Biochemist: The target is a RinA-family phage transcriptional activator from Anaerovibrio, possibly just one domain of it. The binder is an antibody Fv, numbered sequentially along each chain.

Target: MRKPADKRIRTVEWVLYNEQVLRVAVEEERERETVDTGKDPTARTAVRHATPIKSLMVEGREILKPEKWLHMLELVHEHIPKGDMKNVLQARYKRREHYRVTCRKLCMSQSKYQNTIRRIREYAQMVAIQEGLIKIVE

Starting design: VH: QVQLQQSGPELVRPGASVKISCKASGYTFTDYTMNWVKQRPGQGLEWIGWIFVFNGDTKYNEKFKGKATLTVDKSSSTAFMQLSSLTSEDSAVYFCATRDLSLEEYWGQGTTVTVSS VL: DIVMTQAAFSNPVTLGTSASISCRSSKSLVESPDYIMLYWYLQRPGQSPQLLIYRASKRASGVPDRFSGSGSGTDFALRISRVEAEDVGVYYCGQNLDGSWTFGTGTKLELK

The two are predicted to dock like this:
Amino acid sequence: MRKPADKRIRTVEWVLYNEQVLRVAVEEERERETVDTGKDPTARTAVRHATPIKSLMVEGREILKPEKWLHMLELVHEHIPKGDMKNVLQARYKRREHYRVTCRKLCMSQSKYQNTIRRIREYAQMVAIQEGLIKIVE
Amino acid sequence: QVQLQQSGPELVRPGASVKISCKASGYTFTDYTMNWVKQRPGQGLEWIGWIFVFNGDTKYNEKFKGKATLTVDKSSSTAFMQLSSLTSEDSAVYFCATRDLSLEEYWGQGTTVTVSS
Amino acid sequence: DIVMTQAAFSNPVTLGTSASISCRSSKSLVESPDYIMLYWYLQRPGQSPQLLIYRASKRASGVPDRFSGSGSGTDFALRISRVEAEDVGVYYCGQNLDGSWTFGTGTKLELK
């Protein structure tokens, strides 16, 4: 049994992990739209960039508003200040570094690492809500 | 219509403490850092520190460790800076500043603190 | 500590001409290939600072296109084309490379 918030929360985690995959998929869709027009690619590319992509299938997952999800990632990475939270964000989600390595590098206990990950997920969910990507569950 | 409304002017004695407030409206207070900046009369800007309202993390300019203490009250959407052991060097205008989700930056109007003997 | 150096005064300018304000840091402000952690602010008399440029070259919302930022590494410039009377004030550069903010001492823009 799946609740709407549970699906969109899993999408937040997937997007955090899969920024590059999602970015490539958006770029490929923009290229396909250019070829499909059969006209001057430069003129059609400019028009397509002004029209948001409504959805994409990426690795068997439907991602609604994929460009807005990429923007959410930019905001999360921009607004989390430098420090342990930013370092864990980069290690886990950009580098996909094993937690034991990250804990050693940062002189961080496993429990502090896990709490930091929980805070990152909570923060990303809050940004996604503000961007209209998920709704507040009540 | 993001607004940062700071508390009014303070006239205080040397050795005392003062607590300045910065009340936020028009955005989600918990999502951003709140920065505090000092400006003495006729002088430039000097960063004091920030507080990340989301989790309470702080960072201070080394010059202000022990002088300034940054806190927030999430329920009132208000950030605070306490200055302790005041001297004439603490006489200045103090600003709070933040960015919203669109990376637009907002500054409070400033709070003048005057330390007089 | 990162030191931000600015001259106290720009060369005085005539309305409608261009001005350039320089800023130098004691350390490279490049965090990563696309992130240059330098910011420009204007403080008009009696007002709070206003962000003009972030990440060395990007204009903040509502900032006229006559303001442009350039530079990388340790040397930066703010250029103001077609200077207007409301551009008078003190310009600060600031850095946020290590999560601490350091401001330059400010450069006063004056009209002839």

How does it sit?

Structural biologist: Nothing here has been made or tested, so structures and outcomes alike are predictions. I'll mark binder residues VH or VL; unmarked residues are the target's. The VH loops cover H79, I80 and P81 and reach the helix bearing Y123. VL forms salt bridges to E78 and K82.

Biochemist: VH F52 lies against I80, P81, M85 and Y123, while VH N55 grazes M85. Is binding better after VH F52I + N55S, or not?

Structural biologist: Not; it's predicted to be far worse. No reliable pose emerges. Losing the ring may cost packing, but the two substitutions can't be separated.

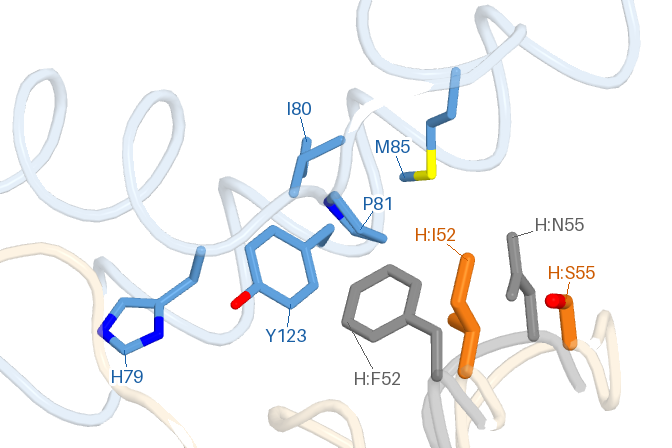
VH F52I + N55S overlaid on the earlier pose near P81 and Y123, with old side chains gray, new ones orange and target residues blue. These views use one predicted model apiece and draw its polar contacts as dashes; a bond that most other predictions lack is treated as absent in the text.

Biochemist: VH L103, in CDR-H3, rests on E78 and H79. What does VH L103K do to binding?

Structural biologist: It strengthens predicted binding, making this the current lead. The lysine finds no lasting partner and some packing elsewhere disappears, so contacts don't explain the gain. Positive charge may simply suit the acidic neighborhood.

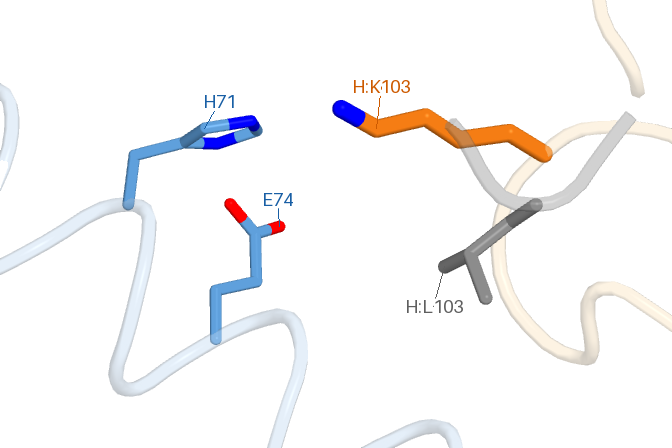
VH L103K in the new pose, with H71 and E74.

Biochemist: VH F52V + VL G99A shrinks the ring over P81 and enlarges a glycine that brushes K82. Harmful or helpful?

Structural biologist: Very harmful, apparently: the prediction gives no dependable pose. Valine may be too short to span the ring's patch, though alanine could contribute.

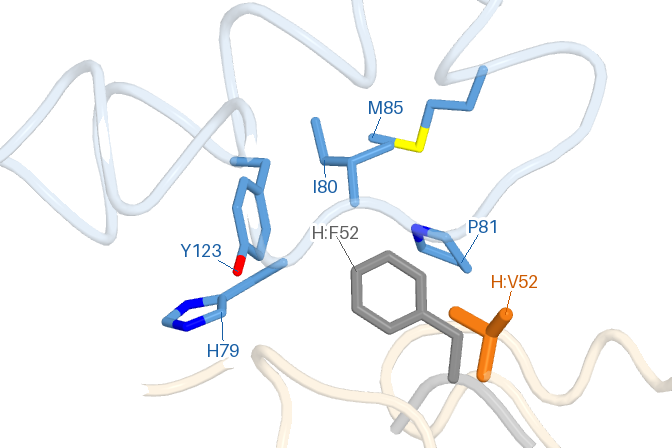
VH F52V overlaid on the earlier pose, near I80, P81 and Y123.

Biochemist: VH Y32 leans on H79. Would VH Y32F + VL G99D, again replacing the glycine beside K82, bind better or worse than the current lead?

Structural biologist: Far worse, as modelled, with no trustworthy placement. Aspartate might seem a match for K82, but perhaps the loop needs glycine's flexibility, or the tyrosine hydroxyl matters.

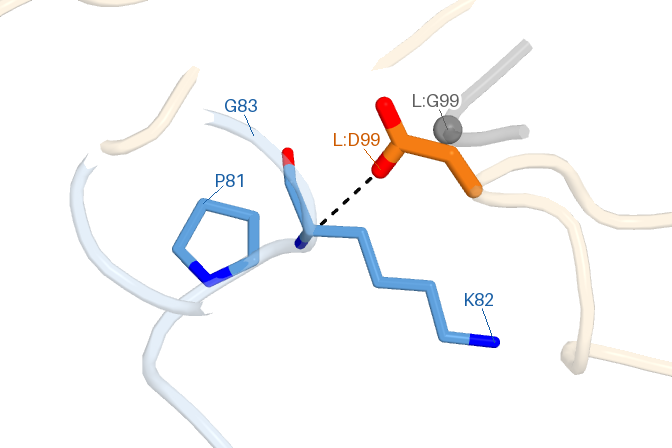
VL G99D beside P81, K82 and G83.

Biochemist: VH F52R + D100N replaces the ring on P81 and neutralizes an aspartate close to the similarly charged E78. Is it true, as my colleague thinks, that this binds more poorly?

Structural biologist: Yes, the prediction agrees. The pose changes: VH R52 forms a salt bridge with D84, touches L106 and hydrogen-bonds to its backbone, while VH N100 skims R104. Arginine probably suits the original, largely nonpolar patch poorly.

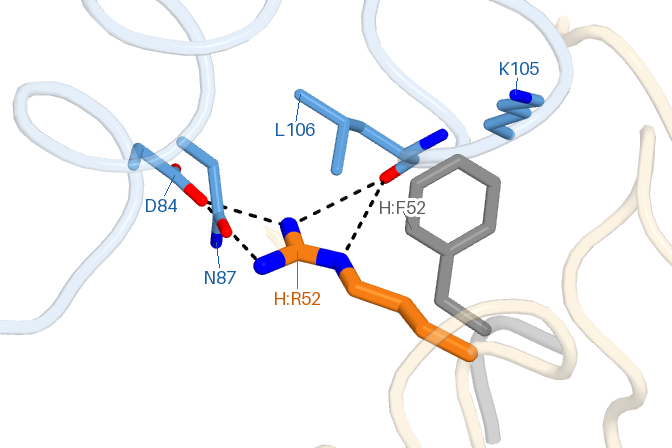
VH F52R in the new pose, near D84 and L106.

Biochemist: VH F52Y alone just adds a hydroxyl to the ring between P81 and Y123. Is binding better, or not?

Structural biologist: Not; it's computed to be far worse, without a convincing pose. This isolates the position, and suggests the patch cannot accommodate the hydroxyl's bulk or polarity.

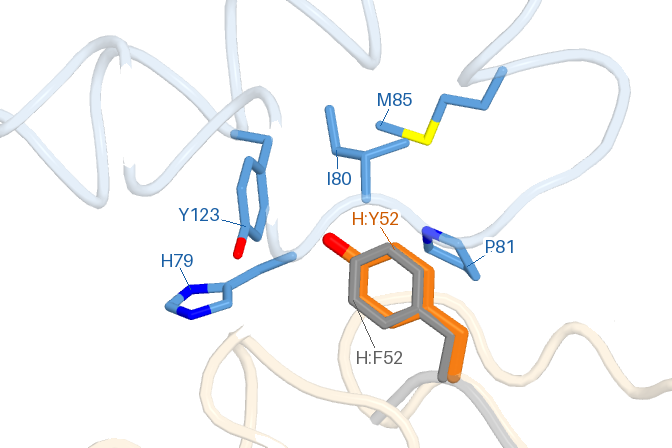
VH F52Y overlaid on the earlier pose, near P81, M85 and Y123.

Biochemist: VH D31 hydrogen-bonds to Q130 and, through its backbone, to Y123. VL Y35 has no consistent contact. What does VH D31S + VL Y35R do?

Structural biologist: It improves predicted binding, and both substitutions join the current lead. Serine keeps both hydrogen bonds, and arginine adds a salt bridge to E78. VH T28 also gains packing against Q130, and VH F54 against M85 and R119. The bridge is a plausible cause, but neither substitution is isolated.

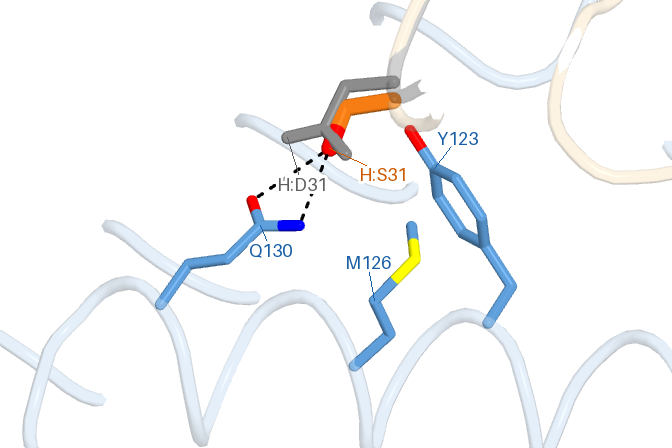
VH D31S with Y123, M126 and Q130.

Biochemist: VL E31, in CDR-L1, makes a salt bridge with K82. Is VL E31I harmful or helpful?

Structural biologist: Severely harmful, by the prediction. Isoleucine only brushes K82 and cannot balance its charge, so that bridge seems important.

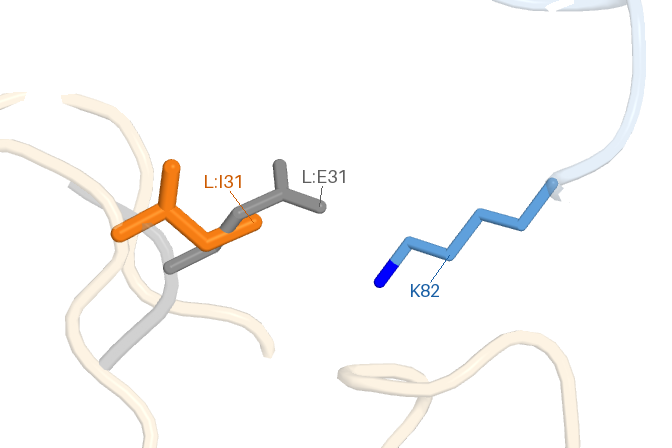
VL E31I beside K82.

Biochemist: VH F54 contacts M85, R119, E122, Y123 and M126, beside VH F52 on P81. Would VH F52Y + F54Y bind better or worse than the current lead?

Structural biologist: Far worse is the expectation, and no pose is reliable. VH F52Y was already damaging alone, so this says little about the second hydroxyl.

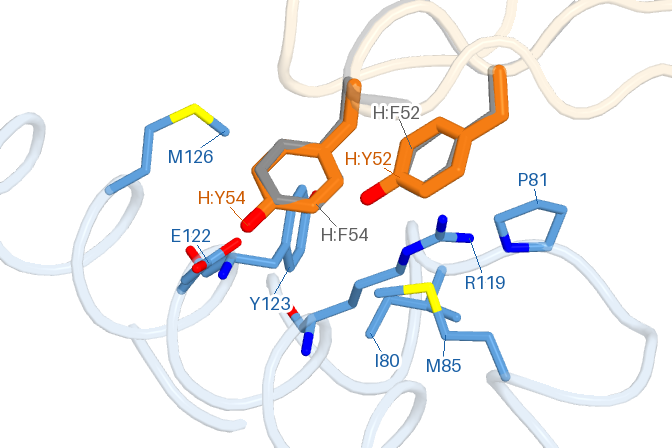
VH F52Y + F54Y overlaid on the earlier pose, near P81, R119 and Y123.

Biochemist: VH L101 now only grazes H79, and VL R35 pairs with E78. My colleague expects VH L101D + VL R35Y to bind more poorly. Do you agree?

Structural biologist: Yes, modelled binding weakens. Aspartate still just grazes H79, and the restored tyrosine skims E78 without a salt bridge. Removing positive charge and adding negative charge near E78 could both hurt.

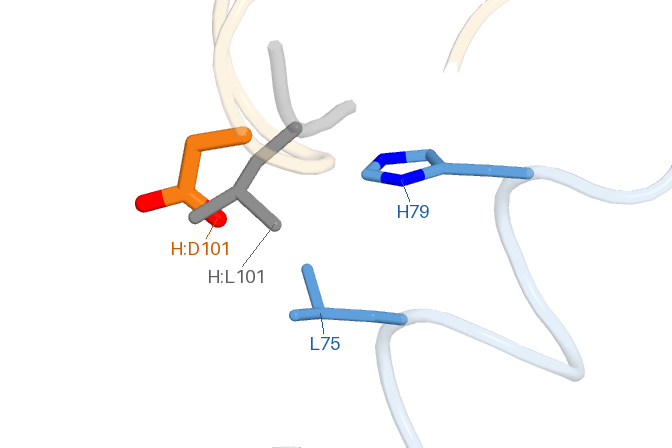
VH L101D with L75 and H79.

Biochemist: VH Y32F + F54Y removes a hydroxyl from the ring on H79 and adds one to the ring on the Y123 helix. Is binding better, or not?

Structural biologist: Not; it's predicted to be much worse. VH F32 retains H79. VH Y54 keeps Y123 and M126 and hydrogen-bonds to the Y123 backbone, but loses M85, R119 and E122. VH L101 gains contacts, while VL N96 loses its backbone hydrogen bond to K82. Reduced helix packing may be responsible, though either substitution could matter.

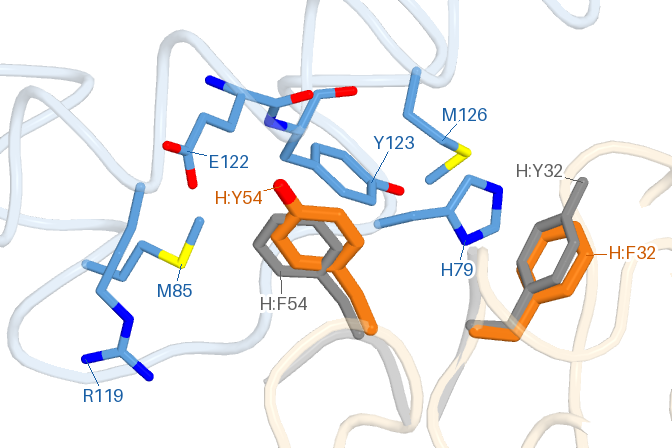
VH Y32F + F54Y with H79, R119, Y123 and M126.

Biochemist: VH T30 lightly touches Y123, M126 and Q130, and VH S31 hydrogen-bonds to Y123 and Q130. What does VH T30E + S31G do?

Structural biologist: It strengthens computed binding, giving us a new current lead. Glutamate only skims Y123 and M126, and glycine keeps just the backbone bond to Y123. New hydrogen bonds join VH T28 to Q130 and the VH F54 backbone to R119, although the one from VL N96 to K82 goes. The benefit may be indirect, through how CDR-H1 settles.

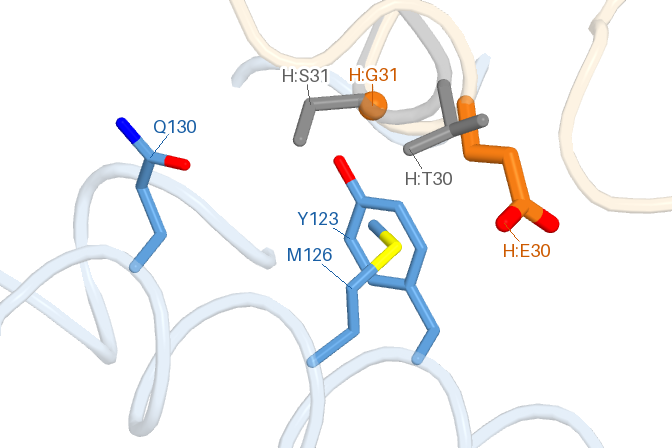
VH T30E + S31G with Y123, M126 and Q130.

Biochemist: VH F52 now covers I80, P81 and Y123, and VL G99 still brushes K82. Is VH F52L + VL G99Y harmful or helpful?

Structural biologist: Very harmful, the prediction suggests, with no credible pose. Leucine may be a poor stand-in for a flat ring, and tyrosine may crowd the VL loop.

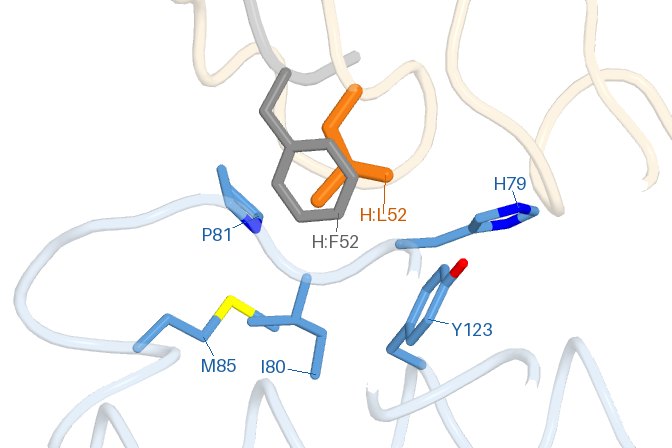
VH F52L near I80, P81 and Y123.

Biochemist: VH F54 still spans M85 and the helix from R119 to M126. Would VH F54H bind better or worse than the current lead?

Structural biologist: Worse, as modelled. Histidine retains only Y123, and VH D100 loses a hydrogen bond to H79. The smaller, more polar ring probably covers this surface less well.

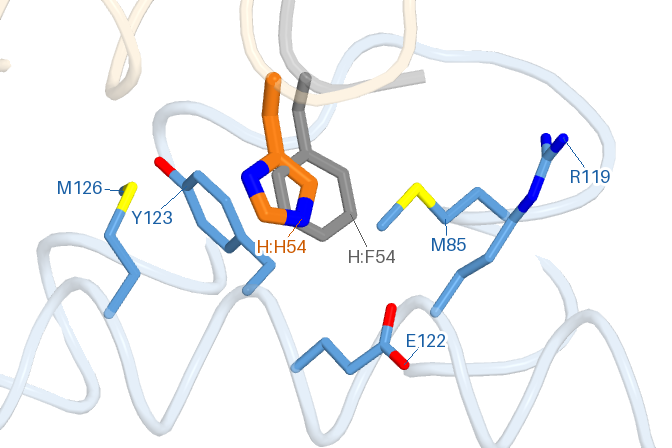
VH F54H with M85, R119, E122, Y123 and M126.

Biochemist: VH L101 makes glancing contact with E78 and H79. Does the VH L101F candidate bind more poorly, as my colleague suspects?

Structural biologist: No, predicted binding is comparable, so the current lead stays. Phenylalanine lies against both residues and adds a backbone hydrogen bond to H79, but the extra contact brings no evident gain.

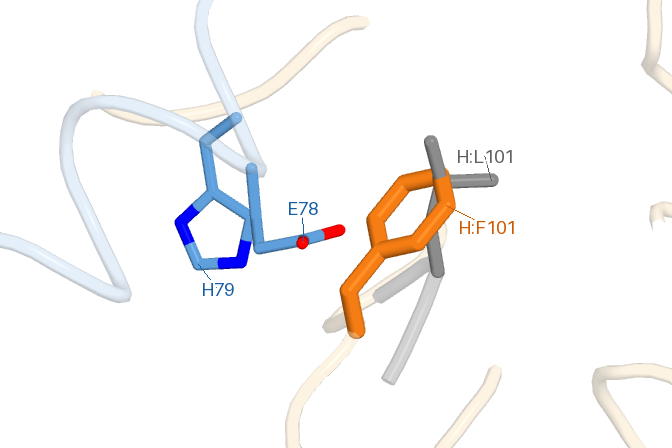
VH L101F with E78 and H79.

Biochemist: Which candidate is best overall?

Structural biologist: The one carrying VH T30E + D31G + L103K and VL Y35R, predicted to bind far better than the start, with a confidently modelled interface.

Final design: VH: QVQLQQSGPELVRPGASVKISCKASGYTFEGYTMNWVKQRPGQGLEWIGWIFVFNGDTKYNEKFKGKATLTVDKSSSTAFMQLSSLTSEDSAVYFCATRDLSKEEYWGQGTTVTVSS VL: DIVMTQAAFSNPVTLGTSASISCRSSKSLVESPDRIMLYWYLQRPGQSPQLLIYRASKRASGVPDRFSGSGSGTDFALRISRVEAEDVGVYYCGQNLDGSWTFGTGTKLELK

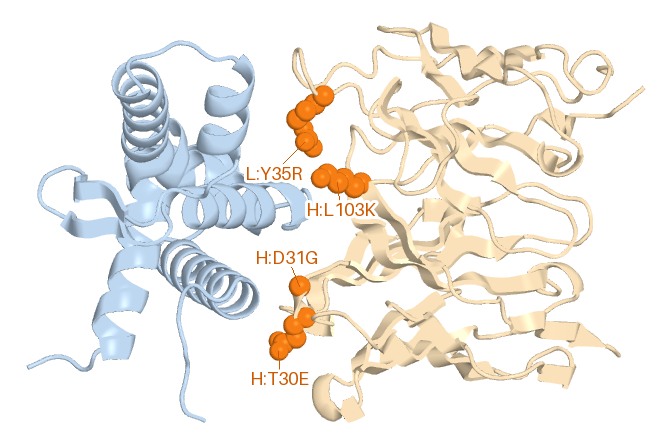
The whole final complex, with the target pale blue, the binder pale orange and side chains that differ from the start as orange spheres.

Biochemist: So what does this target want from a binder?

Structural biologist: The predictions favor phenylalanine at VH 52, over I80, P81 and Y123, and at VH 54, along the helix, with VH Y32 retained on H79. Around that core they favor complementary charges: VL E31 for K82, and VL R35 and VL R55 for E78. Lysine is preferred to leucine at VH 103, and glycine at VH 31, paired with VH E30, preserves the backbone bond to Y123.

They disfavor even a hydroxyl on VH F52, histidine at VH 54, and giving up the K82 salt bridge. Keeping VL G99 is prudent, though its replacements only appear alongside other substitutions.